Nanobody variants against a bacterial phasin domain-containing protein

The target was a bacterial phasin domain-containing protein.

Target sequence: MAFEINEVVAQMLGAVKTSVKDDWKLVKETAGTFLQTRKDRLDLLASLRINNEISQKFFLKRMEDEKKIFESELHAVAILTKAAAQRAANAALDVLSKSVSALIP

Starting nanobody (VHH), numbered sequentially: EVQLVESGGGLVQPGGSLRLSCAASGFTLSKFAIGWFRQAPGQEREFVALILWEDGATDYSDSAKGRFTISRDNAKNTVYLQMNSLKPEDTGVYFCAAIRIYGTSAWDGSRYYWGQGTQVTVSS

A model of the two together, with the target as the first chain:
């Protein structure tokens, strides 16, 4: 299977929606803007990992960085608790990590 | 045609400094990340540092953090790697790579473009 960042970003947004349930209308724009703003970096990191140019340890550290940034952006939406923002950010970035892992032999 | 030429390698004593250059030609860098990778004899190539050309965002391997700095000069289409506090473990051939961020160009179909490498040797 080929990695395609736009498809994965759509899946990441879906994971946020599932995680925040009734709060989706409130976080939708923030989540979408974050993922579009960060899309190039996520694509780069995924590509480097899939082609074995960076280690799994380095890749996972970078994914944790993105989770923390995303959590912070989501938490800034007044309705979400820190825990809810963390769960949503984790759910989204875990989609990316799993998509990458599926393409590593 | 994308071309990358590394320079600035050499022999240096432990604790010394070198600045590597990667001159890019044949393309517009706005949709690329530029990275430095290194390879010691008998080892797999490893990531050192990268910079996203458009916004200047950088990232570093654990071994490079605090000692190495990647930077760019837009006017010269050149990326630099300033290496300080060099150790014998930094010895290897340093490769510059351009990595296309989005899709492919119909003209080459490739996502990665590599230079020929420049040797860095850290030895007393």
């Amino acid at each position: 299977m080929a990695f395609e960042i736009n498809e994965v970003v759509a899946q990441m947004l879906g994971a946020v929606k599932t995680s925040v349930k009734d709060d989706w209308k409130l976080v939708k724009e923030t989540a979408g803007t974050f993922l579009q703003t960060r899309k190039d970096r996520l694509d780069l990191l995924a590509s480097l990992r899939i082609n074995n140019e960076i280690s799994q340890k380095f890749f996972l550290k970078r994914m944790e960085d993105e989770k923390k940034i995303f959590e912070s952006e989501l938490h800034a939406v007044a309705i979400l608790t820190k825990a809810a923002a963390q769960r949503a950010a984790n759910a989204a970035l875990d989609v990316l990590s799993k998509s990458v892992s599926a393409l590593i032999p | 045609e994308v071309q990358l030429v590394e320079s600035g390698g050499g022999l240096v004593q432990p604790g010394g400094s070198l600045r590597l250059s990667c001159a890019a030609s044949g393309f517009t860098l706005s949709k690329f990340a530029i990275g430095w990778f290194r390879q010691a004899p008998g080892q797999e190539r490893e990531f050192v540092a990268l910079i996203l050309w458009e916004d200047g965002a950088t990232d570093y391997s654990d071994s490079a953090k605090g000692r190495f700095t990647i930077s760019r000069d837009n006017a010269k289409n050149t990326v630099y790697l300033q290496m300080n506090s060099l150790k014998p473990e930094d010895t290897g051939v340093y490769f510059c790579a351009a990595i296309r961020i989005y899709g492919t160009s119909a003209w080459d179909g490739s996502r990665y473009y590599w230079g020929q490498g420049t040797q860095v040797t850290v030895s007393s």

Every structure and effect on binding reported here was computed, not measured.

The first mutant combined A33P in CDR1 with Y102I in CDR3. Of the two, the parent sequence (here the starting nanobody) and the mutant, the better predicted binder was the parent. Proline restricts the backbone and isoleucine removes an aromatic ring, but neither sequence had a reliable placement on the target, so contacts could not explain the result.

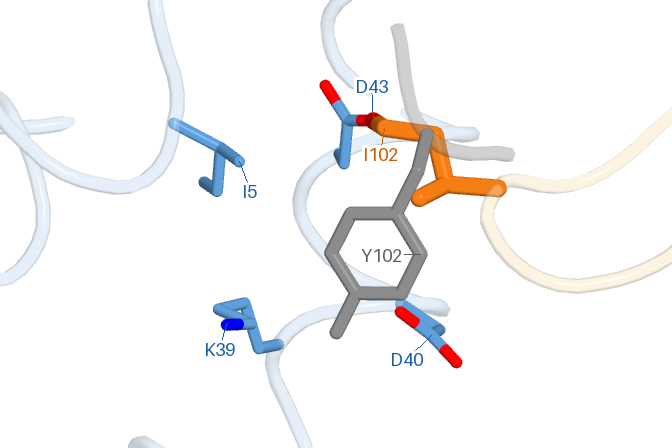
Y102I near target I5, K39, D40 and D43, with the old side chain gray, the new one orange and target residues blue. Here and below, any dashes link polar atoms that lie close in one sampled model; a bond that most other predictions lack is treated as absent in the text.

The next mutant carried Y112T in CDR3. Relative to the parent sequence, it weakened the predicted association. A large aromatic side chain became a short, branched one that still had a hydroxyl. The binding geometry was uncertain with either residue.

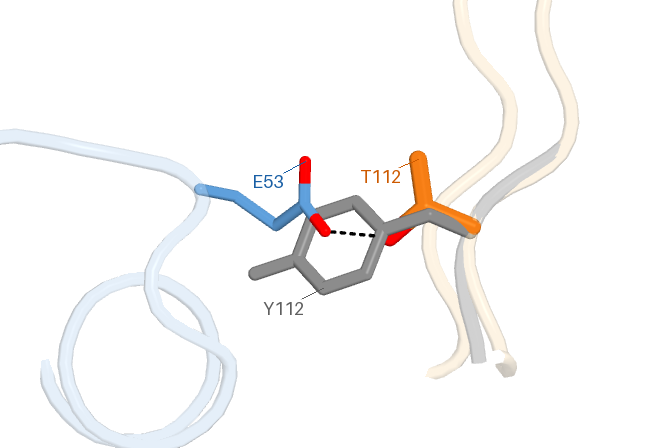
Y112T near target E53, with the old binder laid onto the new pose.

L50I and L52R were made together in CDR2. Judged against the parent sequence, they conferred diminished binding in the model. One edit reshaped a hydrophobic side chain and the other introduced a long, positively charged one. With no dependable complex before or after, neither could be singled out as the cause.

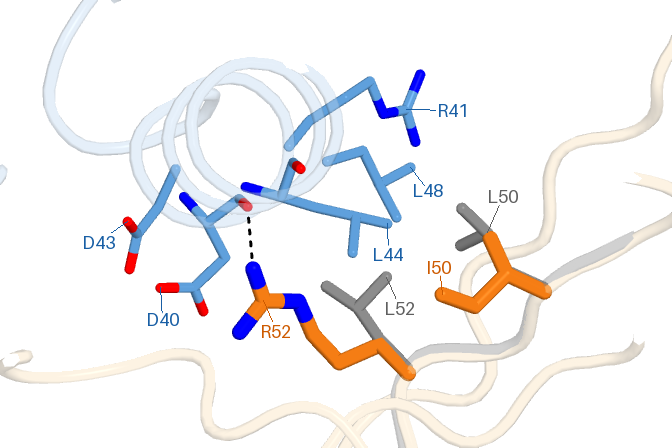
L50I and L52R near target D40, R41, D43, L44 and L48, with the old binder superposed on the new pose.

For Y112L, the computed call was worse. Leucine kept hydrophobic bulk at this CDR3 position but gave up both ring and hydroxyl. The nanobody's position on the target remained unresolved, leaving no contacts to compare.

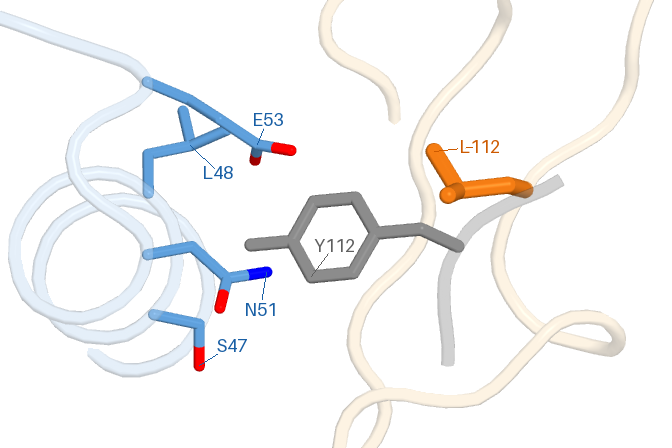
Y112L with target S47, L48, N51 and E53.

Between the parent sequence and an L50N mutant, the parent was expected to bind better. The edit put a polar amide in place of a hydrophobic CDR2 side chain of similar size. Leucine's nonpolar surface may have been useful, though neither model was certain enough to show this.

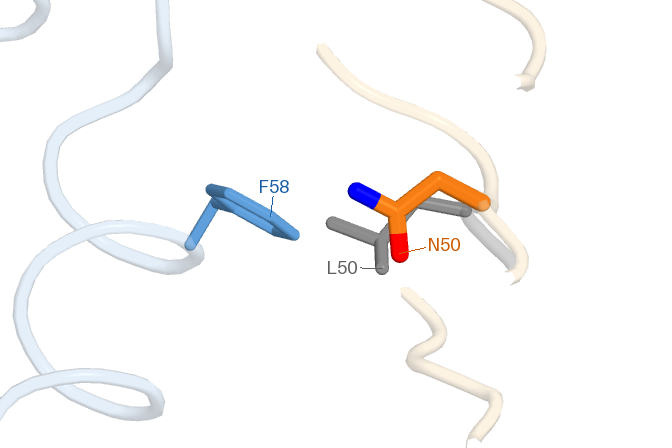
L50N near target F58, with the old binder overlaid on the new pose.

Relative to the parent sequence, R111Y weakened the modelled association. It exchanged a positive charge in CDR3 for a neutral aromatic ring, again without a trustworthy binding geometry to interpret. The starting nanobody remained the parent.

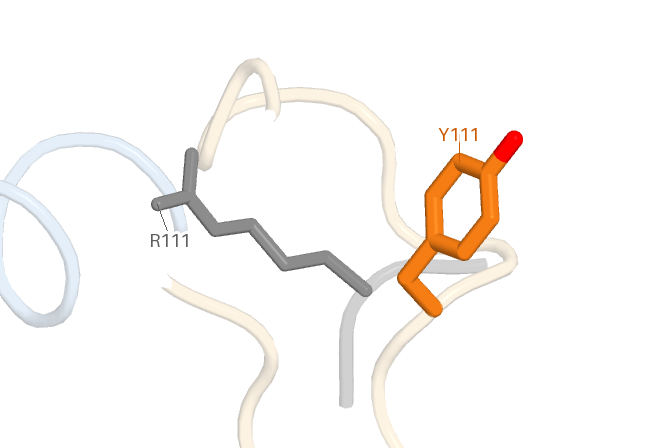
R111Y, with the old binder laid onto the new pose and no target residues drawn.

Another mutant paired L52I in CDR2 with W107S in CDR3. Judged against the parent sequence, it conferred greatly improved predicted binding. Unlike its parent, it settled into a well-defined complex, in which I52 rested against target L44 and S107 only grazed target A2, F3, I50 and N51. A bulky tryptophan may have kept CDR3 from seating there, although the two edits were not tested separately. Both were carried forward in the new parent sequence.

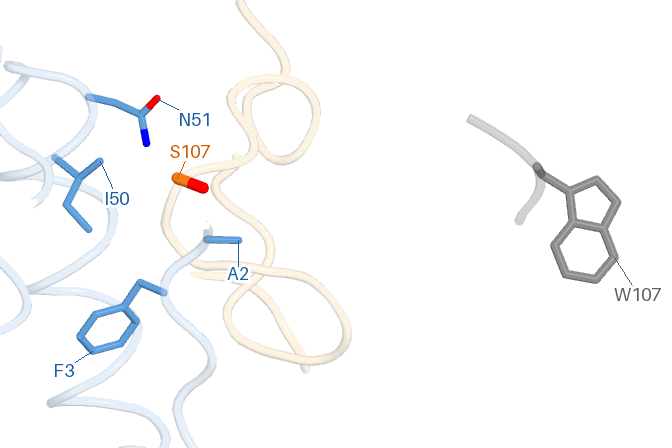
W107S near target A2, F3, I50 and N51, with the old binder superposed on the new pose.

For A106F in CDR3, the predicted call was far worse. A106 had nestled against target F3, A46 and S47, while its backbone hydrogen-bonded to the backbone of target F3 and to target S47 and N51. With phenylalanine, the complex could no longer be placed reliably. A space that suited a methyl group probably could not take a ring without displacing those backbone bonds.

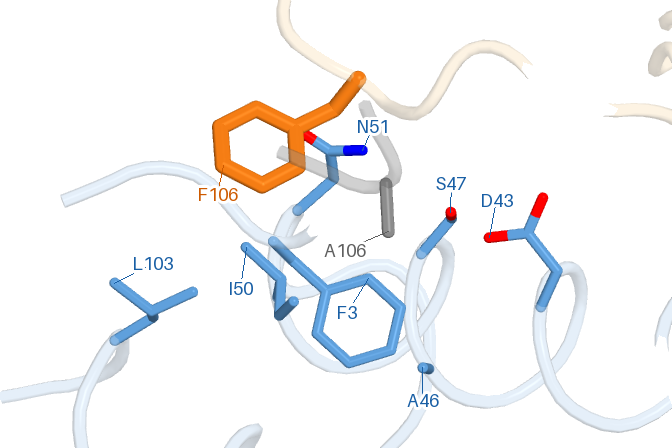
A106F among target F3, D43, A46, S47, I50, N51 and L103.

Of the parent sequence and a Y102G mutant, the better predicted binder was the mutant. The CDR3 tyrosine had made only glancing contact with target D40 and D43, whereas G102 formed a backbone hydrogen bond to D43. Dropping a little-used side chain likely let the loop turn its backbone toward that acidic residue. Y102G joined the parent sequence.

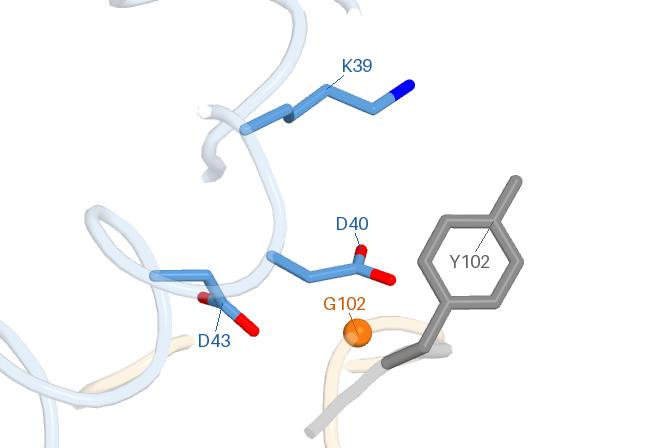
Y102G beside target K39, D40 and D43.

Relative to the updated parent sequence, S107R sharply weakened the computed association. Serine had lightly touched target A2, F3, I50 and N51, but arginine found no consistent partner. Elsewhere in CDR3, S105 lost its hydrogen bond to the backbone of target F3, A106 its packing on target A46, and Y112 its hydrogen bond to the backbone of target L48. Together with the earlier tryptophan, this suggested that a large residue at 107 disturbed the seating of the loop.

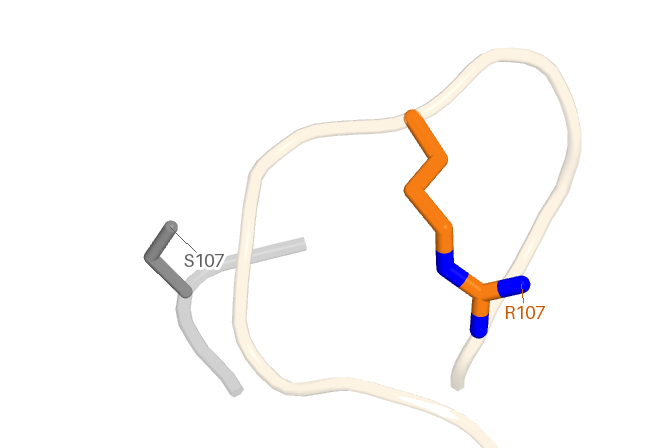
S107R, with the old binder overlaid on the new pose and no target residues drawn.

Judged against the parent sequence, Y112Q conferred much poorer predicted binding. The tyrosine had hydrogen-bonded to target S47 and to the backbone of target S47 and L48, while lying against target L48 and N51. The glutamine mutant had no well-defined binding mode. Glutamine can form hydrogen bonds, but presumably could not replace a rigid ring that both packed and held a hydroxyl in place.

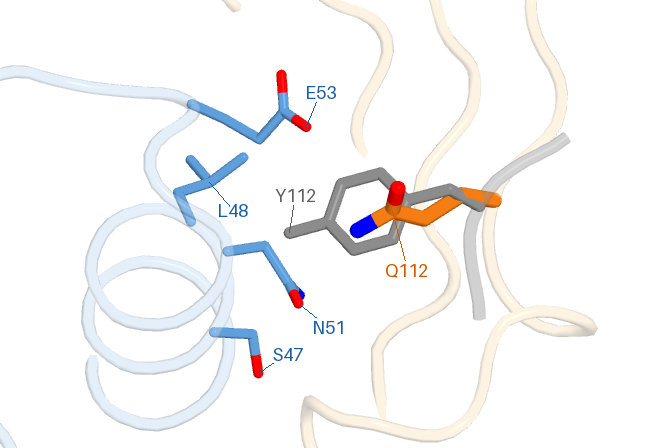
Y112Q with target S47, L48, N51 and E53.

For I99T with G109K, both in CDR3, the computed call was far worse. I99 had packed against target L44, whereas T99 only brushed L44 and L48. G109 had been in marginal contact with target N51, and K109 did little more, skimming N51 and E53. The nanobody also shifted: its A33 and L50 met target L48, its framework F47 moved from target I54 and F58 to E53, and its R45 lost a salt bridge with target E53. Reduced hydrophobic packing at 99 or added bulk and charge at 109 could each have been responsible.

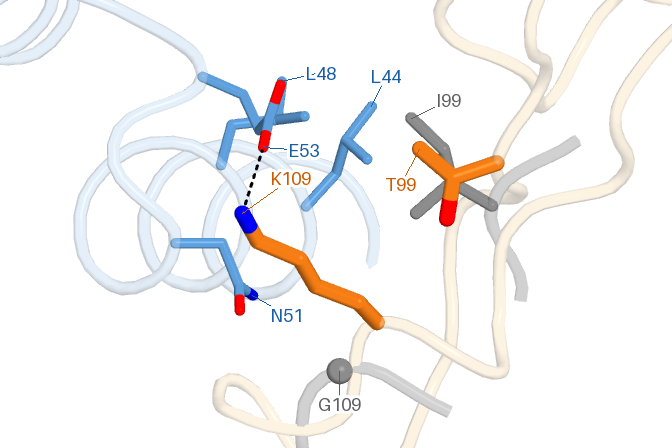
I99T and G109K near target L44, L48, N51 and E53.

Between the parent sequence and an R111H mutant, the parent was by far the better predicted binder. R111 had formed a salt bridge with target D43, and with histidine no dependable complex emerged. Histidine is shorter and mostly uncharged at neutral pH, so it probably could not maintain that pairing.

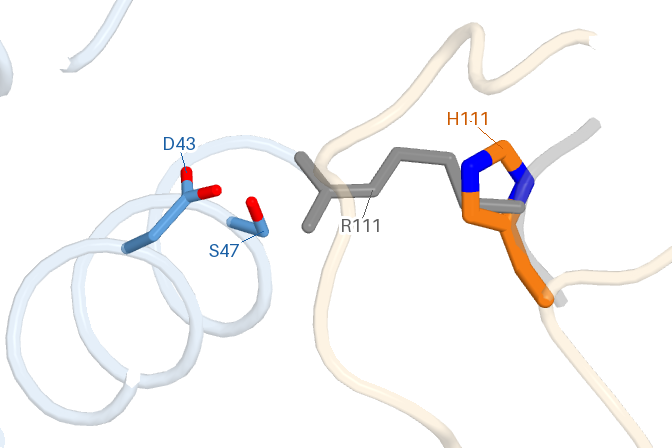
R111H beside target D43 and S47.

Relative to the parent sequence, I52V in CDR2 greatly strengthened the predicted association. Isoleucine had packed against target R41 and L44, while valine, one carbon smaller, scarcely reached L44. The gains lay elsewhere: binder D59 now packed against target R62 instead of F58, and the backbone of binder Y60 hydrogen-bonded to R62, although binder A106 gave up its backbone hydrogen bond to target S47. The smaller side chain may have allowed the end of CDR2 to settle toward R62. I52V was kept in the parent sequence.

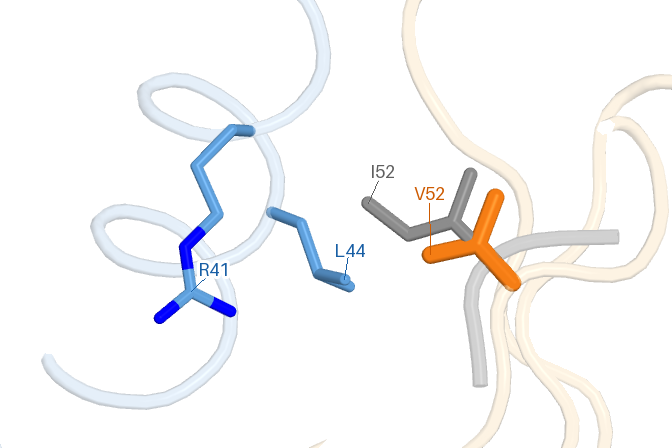
I52V beside target R41 and L44.

Judged against that parent sequence, I101E in CDR3 conferred greatly diminished binding in the model. Isoleucine had rested on target D40. Glutamate packed on target D40, R41 and L44 and hydrogen-bonded to the R41 backbone, but brought its negative charge close to that of D40. The nanobody moved, gaining a salt bridge from its D55 to target R62 and packing from its F47 and A57 onto target E53 and F58, respectively. In exchange, binder A33 left target L44, F47 left target I54, and R45 lost its salt bridge with target E53. Charge repulsion plausibly drove a rearrangement that the new contacts did not make up for.

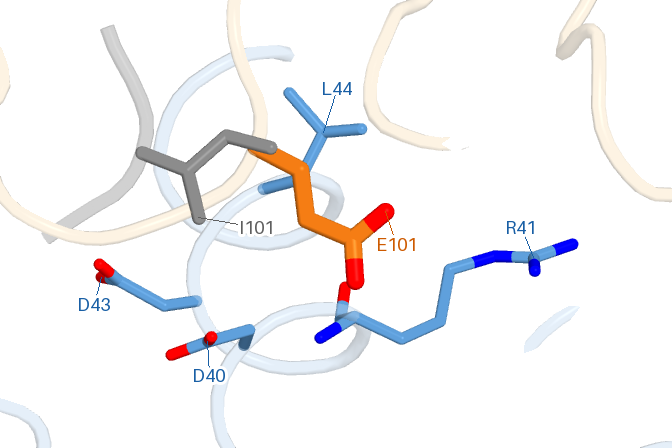
I101E among target D40, R41, D43 and L44.

For R111P, the predicted call was far worse. Arginine had supplied the salt bridge to target D43 and packed against target S47, while the mutant could not be positioned with confidence. Proline may have distorted the loop, but tyrosine and histidine had also fared worse here, pointing to the lost long, positive side chain as a shared cause.

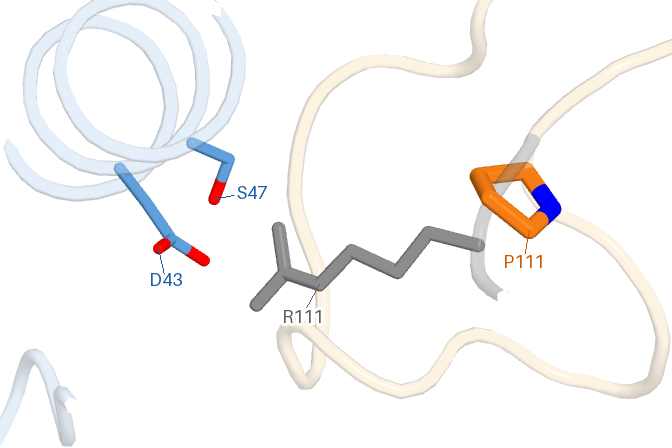
R111P beside target D43 and S47.

Of the parent sequence and a Y112S mutant, the parent was expected to bind far better. Y112 had hydrogen-bonded to target S47 and L48 and lain against target L48, N51 and E53; serine left the binding geometry uncertain. Since threonine, leucine and glutamine had also lost to tyrosine, neither a polar group nor hydrophobic bulk alone appeared sufficient.

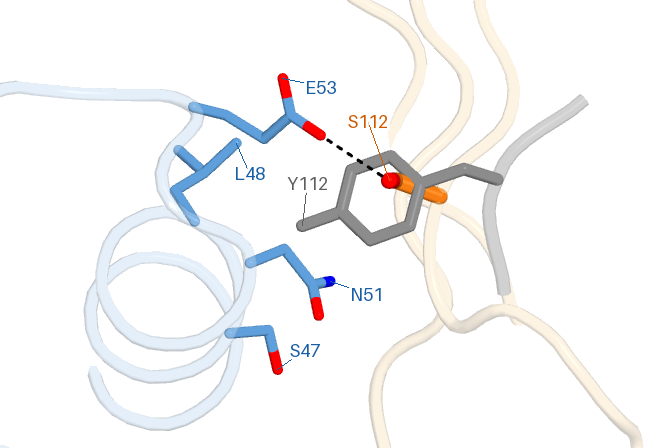
Y112S with target S47, L48, N51 and E53.

The best design overall differed from the start by L52V (reached through isoleucine), Y102G and W107S. It was predicted to bind far better than the starting nanobody, through a confidently modelled interface.

Final sequence: EVQLVESGGGLVQPGGSLRLSCAASGFTLSKFAIGWFRQAPGQEREFVALIVWEDGATDYSDSAKGRFTISRDNAKNTVYLQMNSLKPEDTGVYFCAAIRIGGTSASDGSRYYWGQGTQVTVSS

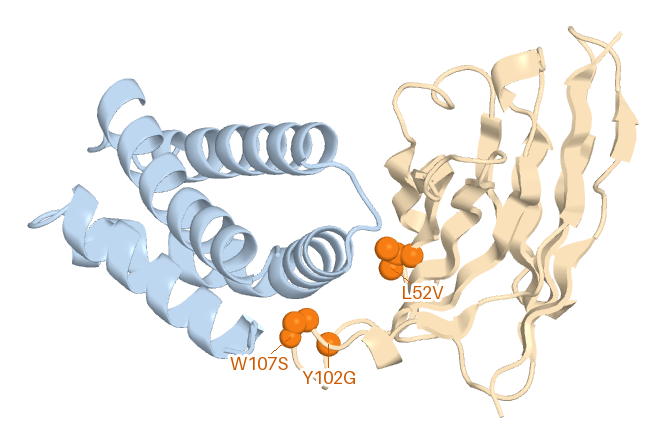
The whole final complex, with the target pale blue, the binder pale orange and side chains that differ from the start as orange spheres.

The predictions favored a binder that laid CDR3 along the target's helical surface from D40 to N51. On the binder, this called for arginine at 111 to pair with target D43, tyrosine at 112 to pack and hydrogen-bond around target S47 and L48, and a small alanine at 106, which together with S105 held the backbone of target F3. Nonpolar A33, L50 and I99 covered target L44, and uncharged I101 lay against target D40. The framework contributed too: F37, W114 and positively charged R45 surrounded target E53, and aromatic F47 covered target I54 and F58. Acidic D59 in CDR2 paired with target R41 and R62, with the binder's Y60 backbone also bonding to R62.

Small residues were favored beside these contacts: valine at binder position 52, glycine at 102 and serine at 107. The predictions argued against bulk at 106 or 107, a negative charge at 101 next to target D40, and every replacement tried for R111 or Y112.